# Designing a minibinder against YoeB

This site on the bacterial endoribonuclease YoeB poses a mixed chemical problem. A strand offers backbone hydrogen bonds, neighboring helices present greasy side chains, and charged groups lie among them. A binder has to cover the greasy surface without leaving polar groups buried and unpaired.

Target sequence: MAAQSSLSGLHPRDAVFHPEFQEDLIFWVETDRKTALRAFRLIEEIVRDPYSGIGKPEPLRYLAPNTWSRRLTQEHRIVYLVSDDRIDFLQARYHY

Starting 64-residue binder: MKEKAKQILKKHGVKPDEASLELLEDGSVRLILYKPEFSPEVKEQIKGALVEFFKPVKIYREAQ

In silico complex, binder last:
């Protein structure tokens, strides 16, 4: 049940940043300021509306239900998990 | 701990009724927002606090 009432704007979802996401975000902050700024804009927009907005929201059903991505750059994505009360931010960089 | 998160938020100007940070047992950081919207200034303050709170000693920076 992801039906959000008109009151969802009064109690936004918590943002939960997993350790890998924390490292990825710091990597961008330290190496590519433009990408870091875009990452912060995407985080804000995902919390506000996890299903639509910039960065081509796409479900990643092969990972798990309610797991989504947004394009951060041509090669990198923000991957996040949507729950009723929180968004879990899982990674912000492609890792091999 | 909780005291360190409160100190970092206060250092950046974020009021207790605007947001809080929690360190979870798995190392995740939970940002709790108490208001639906914030001014651009408060958003910048929250971002600064997050970056400072995320910078543990093991962050990959000595390879630059």
């Amino acid at each position: 049940m992801a039906a959000q009432s008109s009151l969802s704007g009064l109690h936004p979802r918590d943002a939960v940043f997993h350790p890998e996401f924390q490292e990825d975000l710091i990597f961008w902050v330290e190496t590519d300021r433009k990408t870091a700024l875009r990452a912060f804009r995407l985080i804000e927009e995902i919390v506000r509306d996890p299903y639509s907005g910039i960065g081509k929201p796409e479900p990643l059903r092969y990972l798990a239900p309610n797991t989504w991505s947004r394009r951060l750059t041509q090669e990198h994505r923000i991957v996040y998990l949507v729950s009723d009360d929180r968004i879990d931010f899982l990674q912000a960089r492609y890792h091999y | 701990m909780k005291e360190k998160a409160k100190q970092i938020l206060k250092k950046h100007g974020v009021k207790p009724d605007e947001a809080s940070l929690e360190l979870l047992e798995d190392g995740s950081v939970r940002l709790i927002l108490y208001k639906p919207e914030f001014s651009p200034e408060v958003k910048e303050q929250i971002k600064g606090a997050l970056v400072e709170f995320f910078k543990p000693v093991k962050i990959y920076r000595e390879a630059q």

All structures and binding outcomes here are computed, not measured.

The binder's second strand pairs with target A15 and F17, while its second helix lies against the target's helices. Each mutant is built on and compared with the baseline, the best design so far, and its swaps carry forward only if it improves on that baseline.

## The second helix and the paired strand

Problem: Binder F54, in the second helix, rests against target F17, Q22, L25 and I26. Say whether F54I hurts or helps predicted binding.

Solution: It hurts greatly. No reliable bound arrangement emerges, perhaps because this sequence depends on the ring's broad reach.

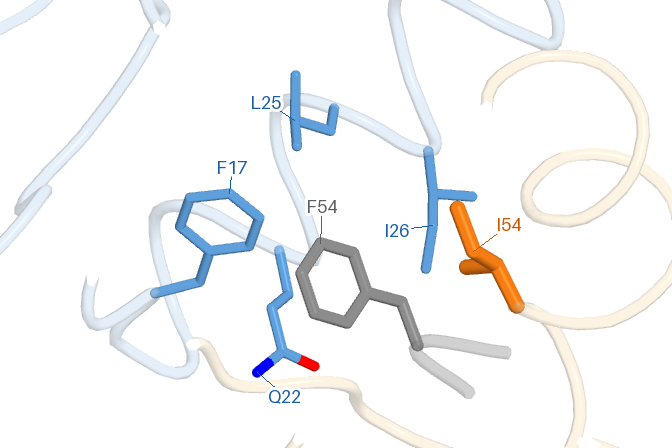
F54I near target F17, Q22, L25 and I26, with the old side chain gray, the new one orange and target residues blue. Dashes in these pictures mark polar contacts in a single prediction; the description keeps to bonds found in a majority of the models.

Problem: Binder I32, in the paired strand, touches target D14. Determine whether I32L retains, exceeds or falls short of the baseline's predicted binding.

Solution: It falls far short. Leucine still touches D14, and new contacts appear elsewhere, but binder L31 loses its packing with target F17, as does F54 with target I26. Isoleucine's branch near the backbone may support the strand better.

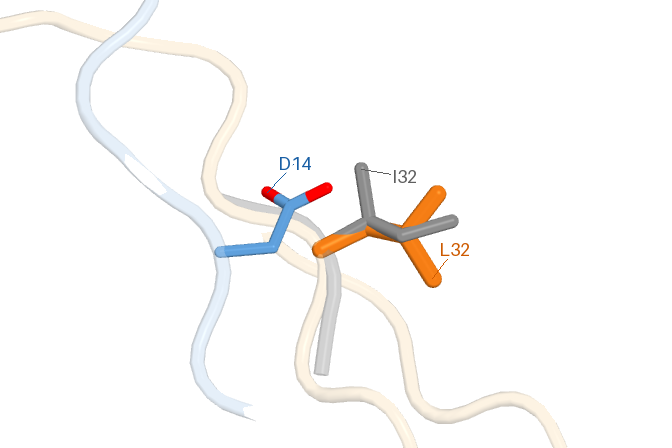
I32L beside target D14.

Problem: Binder R61, near the chain's end, has no lasting target contact. Does R61A weaken predicted binding?

Solution: Yes, greatly. The binder's placement becomes uncertain, which direct contacts do not explain.

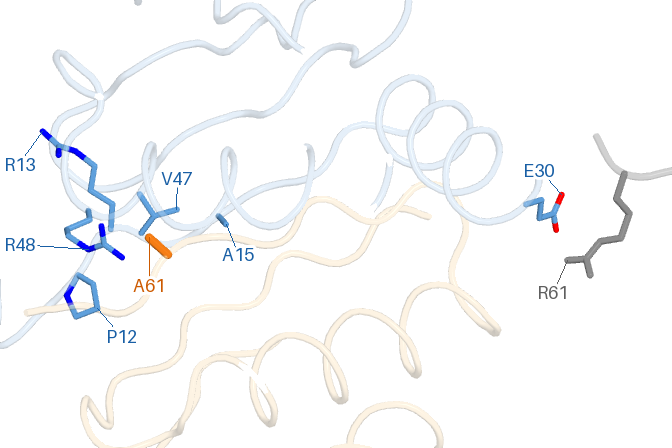
R61A overlaid on the baseline pose, with target P12, R13, V47 and R48.

Problem: In the paired strand, binder S28 touches target H18, and V29 shares a backbone hydrogen bond with target F17. Say whether S28W with V29M hurts or helps predicted binding.

Solution: The pair hurts badly, leaving no dependable docking. Added bulk may disturb strand pairing, though either swap could be responsible.

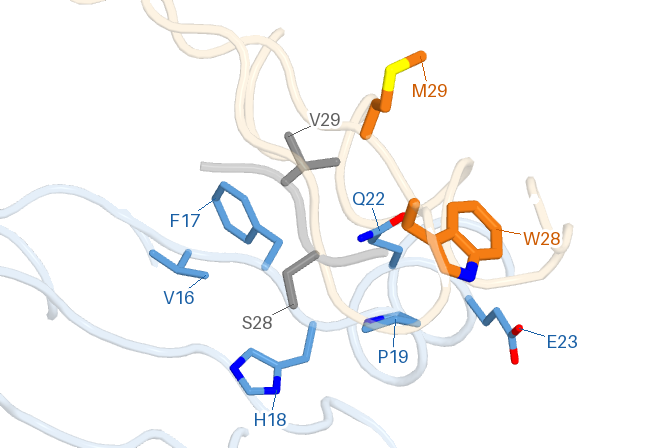
S28W and V29M overlaid on the baseline pose, with target F17, H18 and Q22.

## The strand and its flanks

Problem: Binder K35, in a loop, grazes target P12. Determine whether K35A retains, exceeds or falls short of the baseline's computed binding.

Solution: It falls far short. Alanine also grazes P12 and the binder gains contacts elsewhere, so the interface offers no clear explanation.

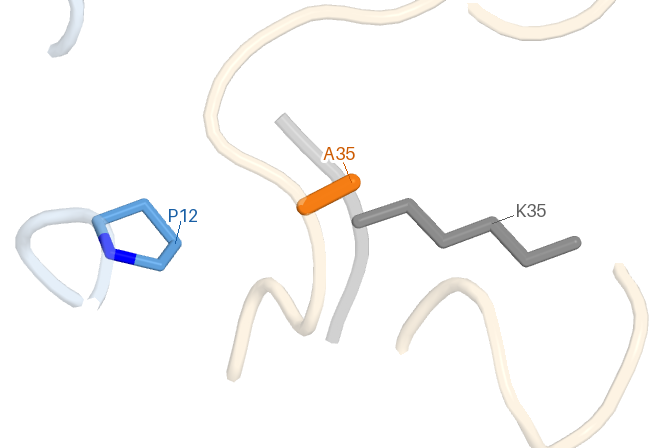
K35A beside target P12.

Problem: Binder L24, in the first strand, brushes target V16, while the backbone of G27, in the second, hydrogen-bonds to target Q22. Does L24Y with G27T weaken predicted binding?

Solution: Yes, severely. No trustworthy complex emerges. Either larger side chain might strain the binder's sheet.

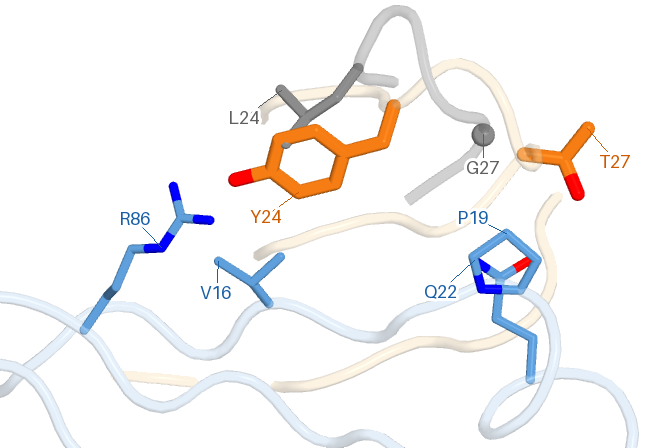
L24Y and G27T overlaid on the baseline pose, with target V16, P19, Q22 and R86.

Problem: Binder L33, at the paired strand's end, rests on target P12. Say whether L33M hurts or helps predicted binding.

Solution: It helps, and M33 enters the baseline. Methionine lightly touches target H11, P12, R13, D14 and V47, suggesting that longer nonpolar reach suits this spot between loop and helix.

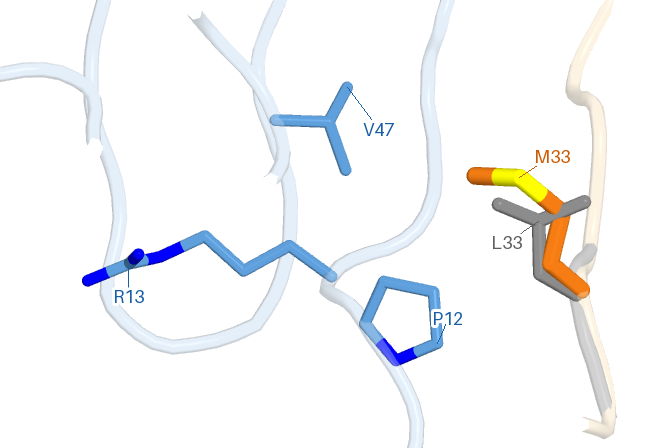
L33M with target P12, R13 and V47.

Problem: Binder R30, in the paired strand, lies against target V16 and forms a salt bridge with D14. Binder loop residue P36 skims target L10 and P12. Determine whether R30I with P36M retains, exceeds or falls short of the baseline's predicted binding.

Solution: It falls far short, with no convincing placement. Losing the charge pair may matter, as may loosening the loop.

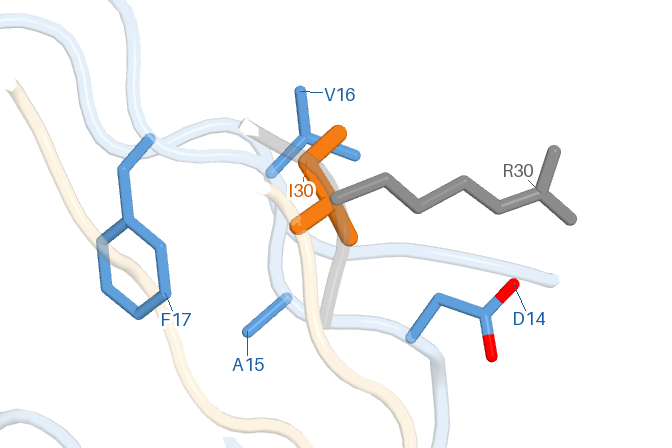
R30I overlaid on the baseline pose, with target D14, A15, V16 and F17.

Problem: Binder G27 hydrogen-bonds to target Q22, and I32 touches target D14. Does G27L with I32H weaken predicted binding?

Solution: Yes, greatly, and the docking becomes unreliable. The result fits a preference for isoleucine at position 32, but G27L may contribute.

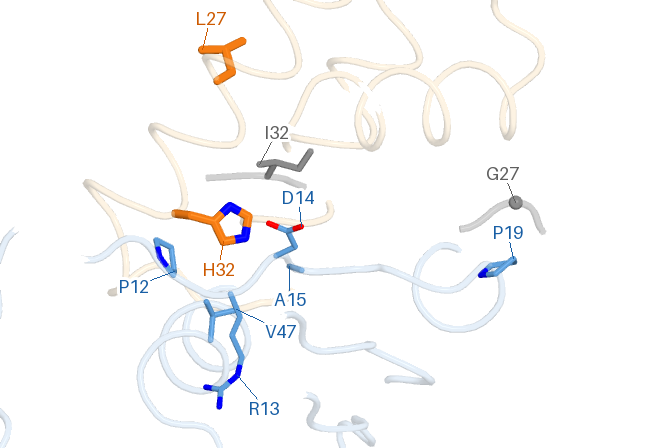
G27L and I32H overlaid on the baseline pose, with target D14, A15 and P19.

## The helical face and the loop

Problem: Binder V51, in the second helix, sits against target V29 and F40. Say whether V51F hurts or helps predicted binding.

Solution: It hurts. The ring meets target I26 and V29 but leaves F40, and is probably too bulky to sit as valine does.

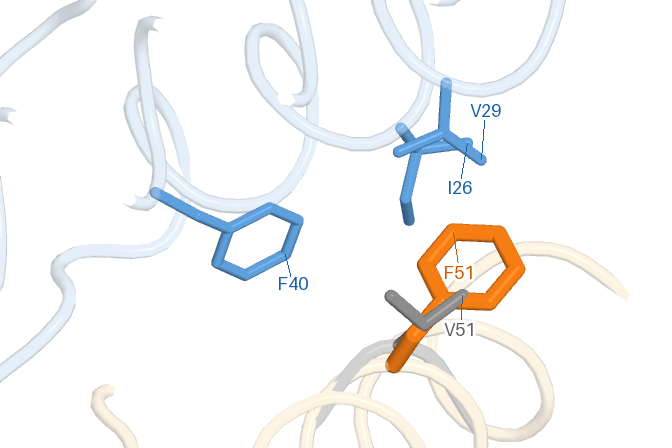
V51F with target I26, V29 and F40.

Problem: Binder K35 grazes target P12, and F54 covers target F17, Q22, L25 and I26. Determine whether K35N with F54S retains, exceeds or falls short of the baseline's modelled binding.

Solution: It falls far short. The binder shifts, N35 has no stable contact, S54 keeps only target Q22, and I32 leaves target D14. Small, polar serine probably covers the greasy patch poorly, though K35N may also cost something.

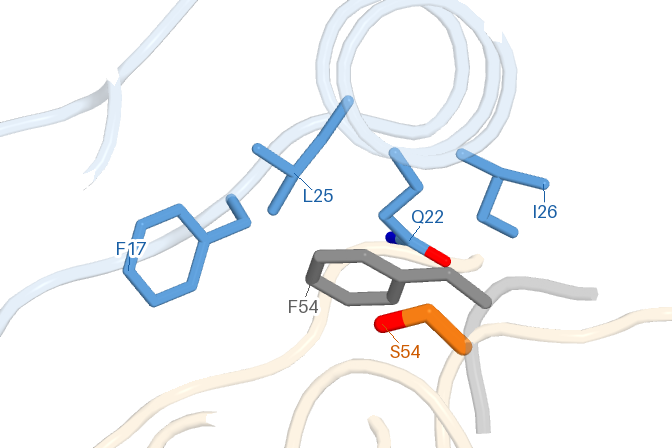
F54S with target F17, Q22, L25 and I26.

Problem: Binder P36 skims target L10 and P12. Does P36E weaken predicted binding?

Solution: No, it is about unchanged, so the baseline stays. Glutamate settles against L10, and binder M33 gains a backbone hydrogen bond to target H11. These gains may merely offset the loss of proline's rigidity.

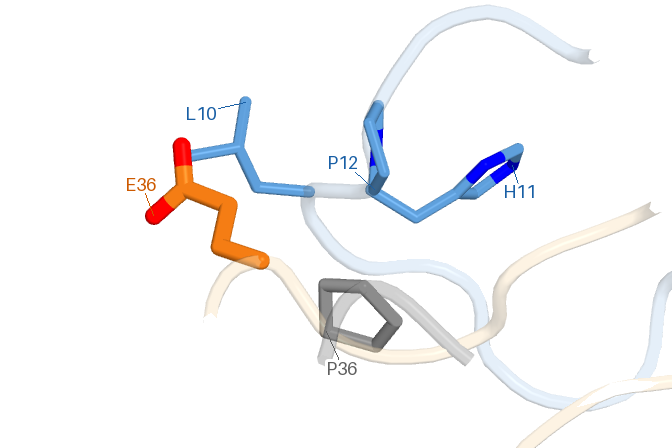
P36E with target L10, H11 and P12.

Problem: Binder P36 lies by target L10 and P12, and V51 against target V29 and F40. Say whether P36E with V51L hurts or helps predicted binding.

Solution: Neither, and the pair is not kept. E36 brushes target P12 and R48, while L51 keeps valine's partners and adds target L25. A modestly larger aliphatic side chain appears tolerated.

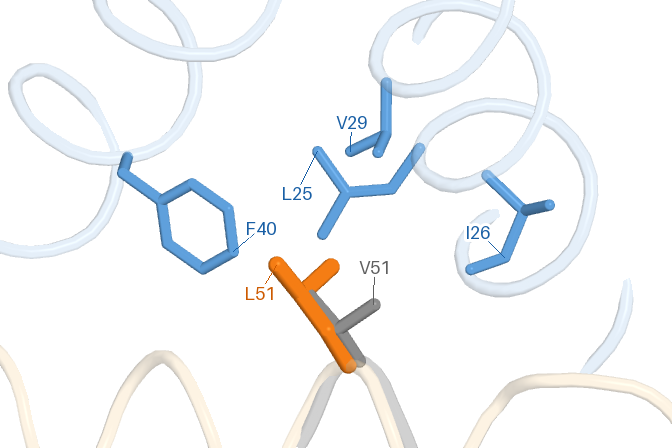
V51L with target L25, I26, V29 and F40.

## Across the strand and helix

Problem: Binder M33 lightly touches target H11 through D14 and V47, while F54 covers target F17, Q22, L25 and I26. Determine whether M33F with F54I retains, exceeds or falls short of the baseline's predicted binding.

Solution: It exceeds it, and both swaps enter the baseline. F33 presses against target P12 and V47, while I54 keeps target Q22 and I26. Firmer packing at position 33 may make the ring at 54 dispensable, but M33F is not tested alone, so the credit belongs to the pair. A swap that hurts in one sequence can be part of a gain in another.

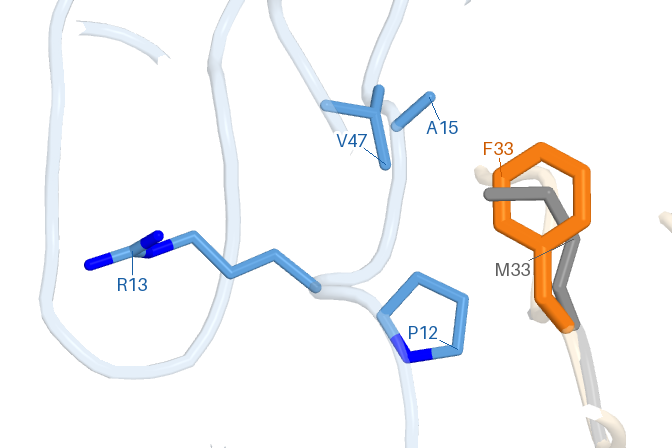
M33F with target P12, R13, A15 and V47.

Problem: Binder E18, in a loop, has no persistent target contact, and V51 now rests only on target F40. Does E18D with V51F weaken predicted binding?

Solution: Yes, greatly. D18 still lacks a steady partner and F51 meets target V29 and F40, but binder K55 loses target I26. Excess bulk at 51 is again plausible, although E18D may contribute.

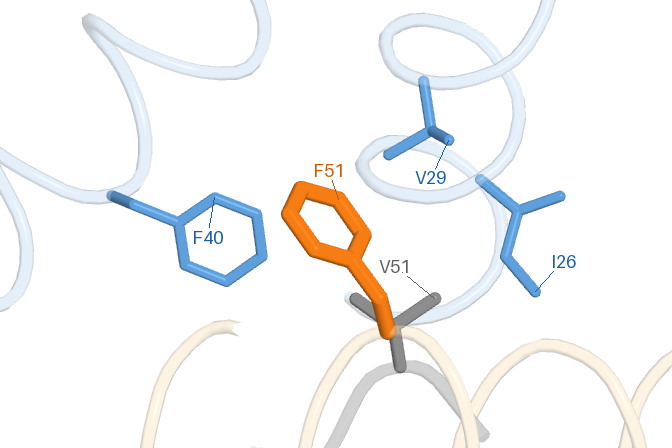
V51F with target I26, V29 and F40.

Problem: Binder G27 hydrogen-bonds to target Q22, and K35 brushes target H11 and P12. Say whether G27N with K35M hurts or helps predicted binding.

Solution: Neither, so the baseline stands. N27 keeps the backbone bond, M35 grazes P12, and binder R30 no longer sits near the like-charged target R86. Asparagine may accommodate glycine's backbone shape, and methionine may mimic lysine's long stem.

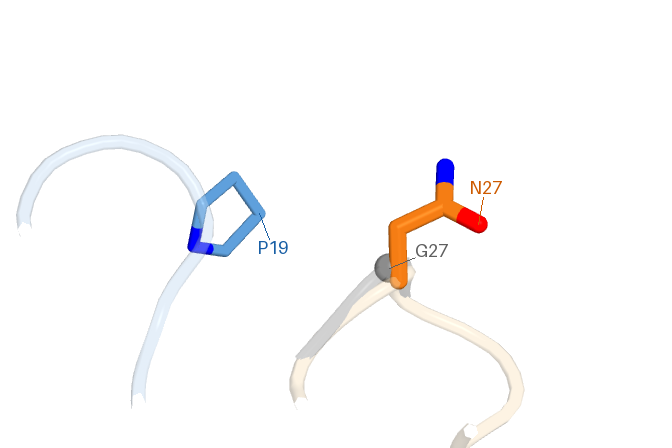
G27N beside target P19.

## The whole interface

The best design carries L33F, reached through methionine, and F54I. It is predicted to bind far better than the start, with a confidently modelled interface.

Final sequence: MKEKAKQILKKHGVKPDEASLELLEDGSVRLIFYKPEFSPEVKEQIKGALVEFIKPVKIYREAQ

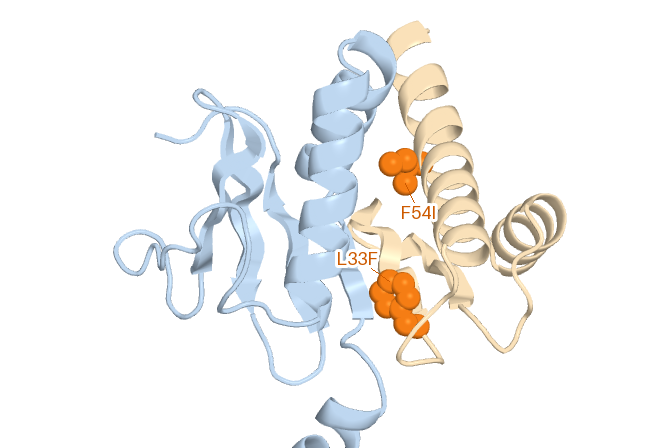
The final complex, with the target pale blue, the binder pale orange and side chains that differ from the start as orange spheres.

The predictions favor a binder strand whose backbone bonds at positions 27, 29 and 31 reach target Q22, F17 and A15. Along it they favor keeping R30 and I32 against target D14, with a large nonpolar side chain at 33 to meet target P12 and V47.

On the binder's helix, the favored design keeps K43 paired with target E44, K47 against target F40 and L50 against target F17. Position 51 suits valine or leucine, and 54 suits a hydrophobic side chain, with isoleucine favored only alongside F33.

The predictions disfavor phenylalanine at 51, leucine at 32, and trimming K35 or R61 to alanine. Serine at 54 and bulky replacements at 27 to 29 also look risky, though that evidence comes only from paired swaps.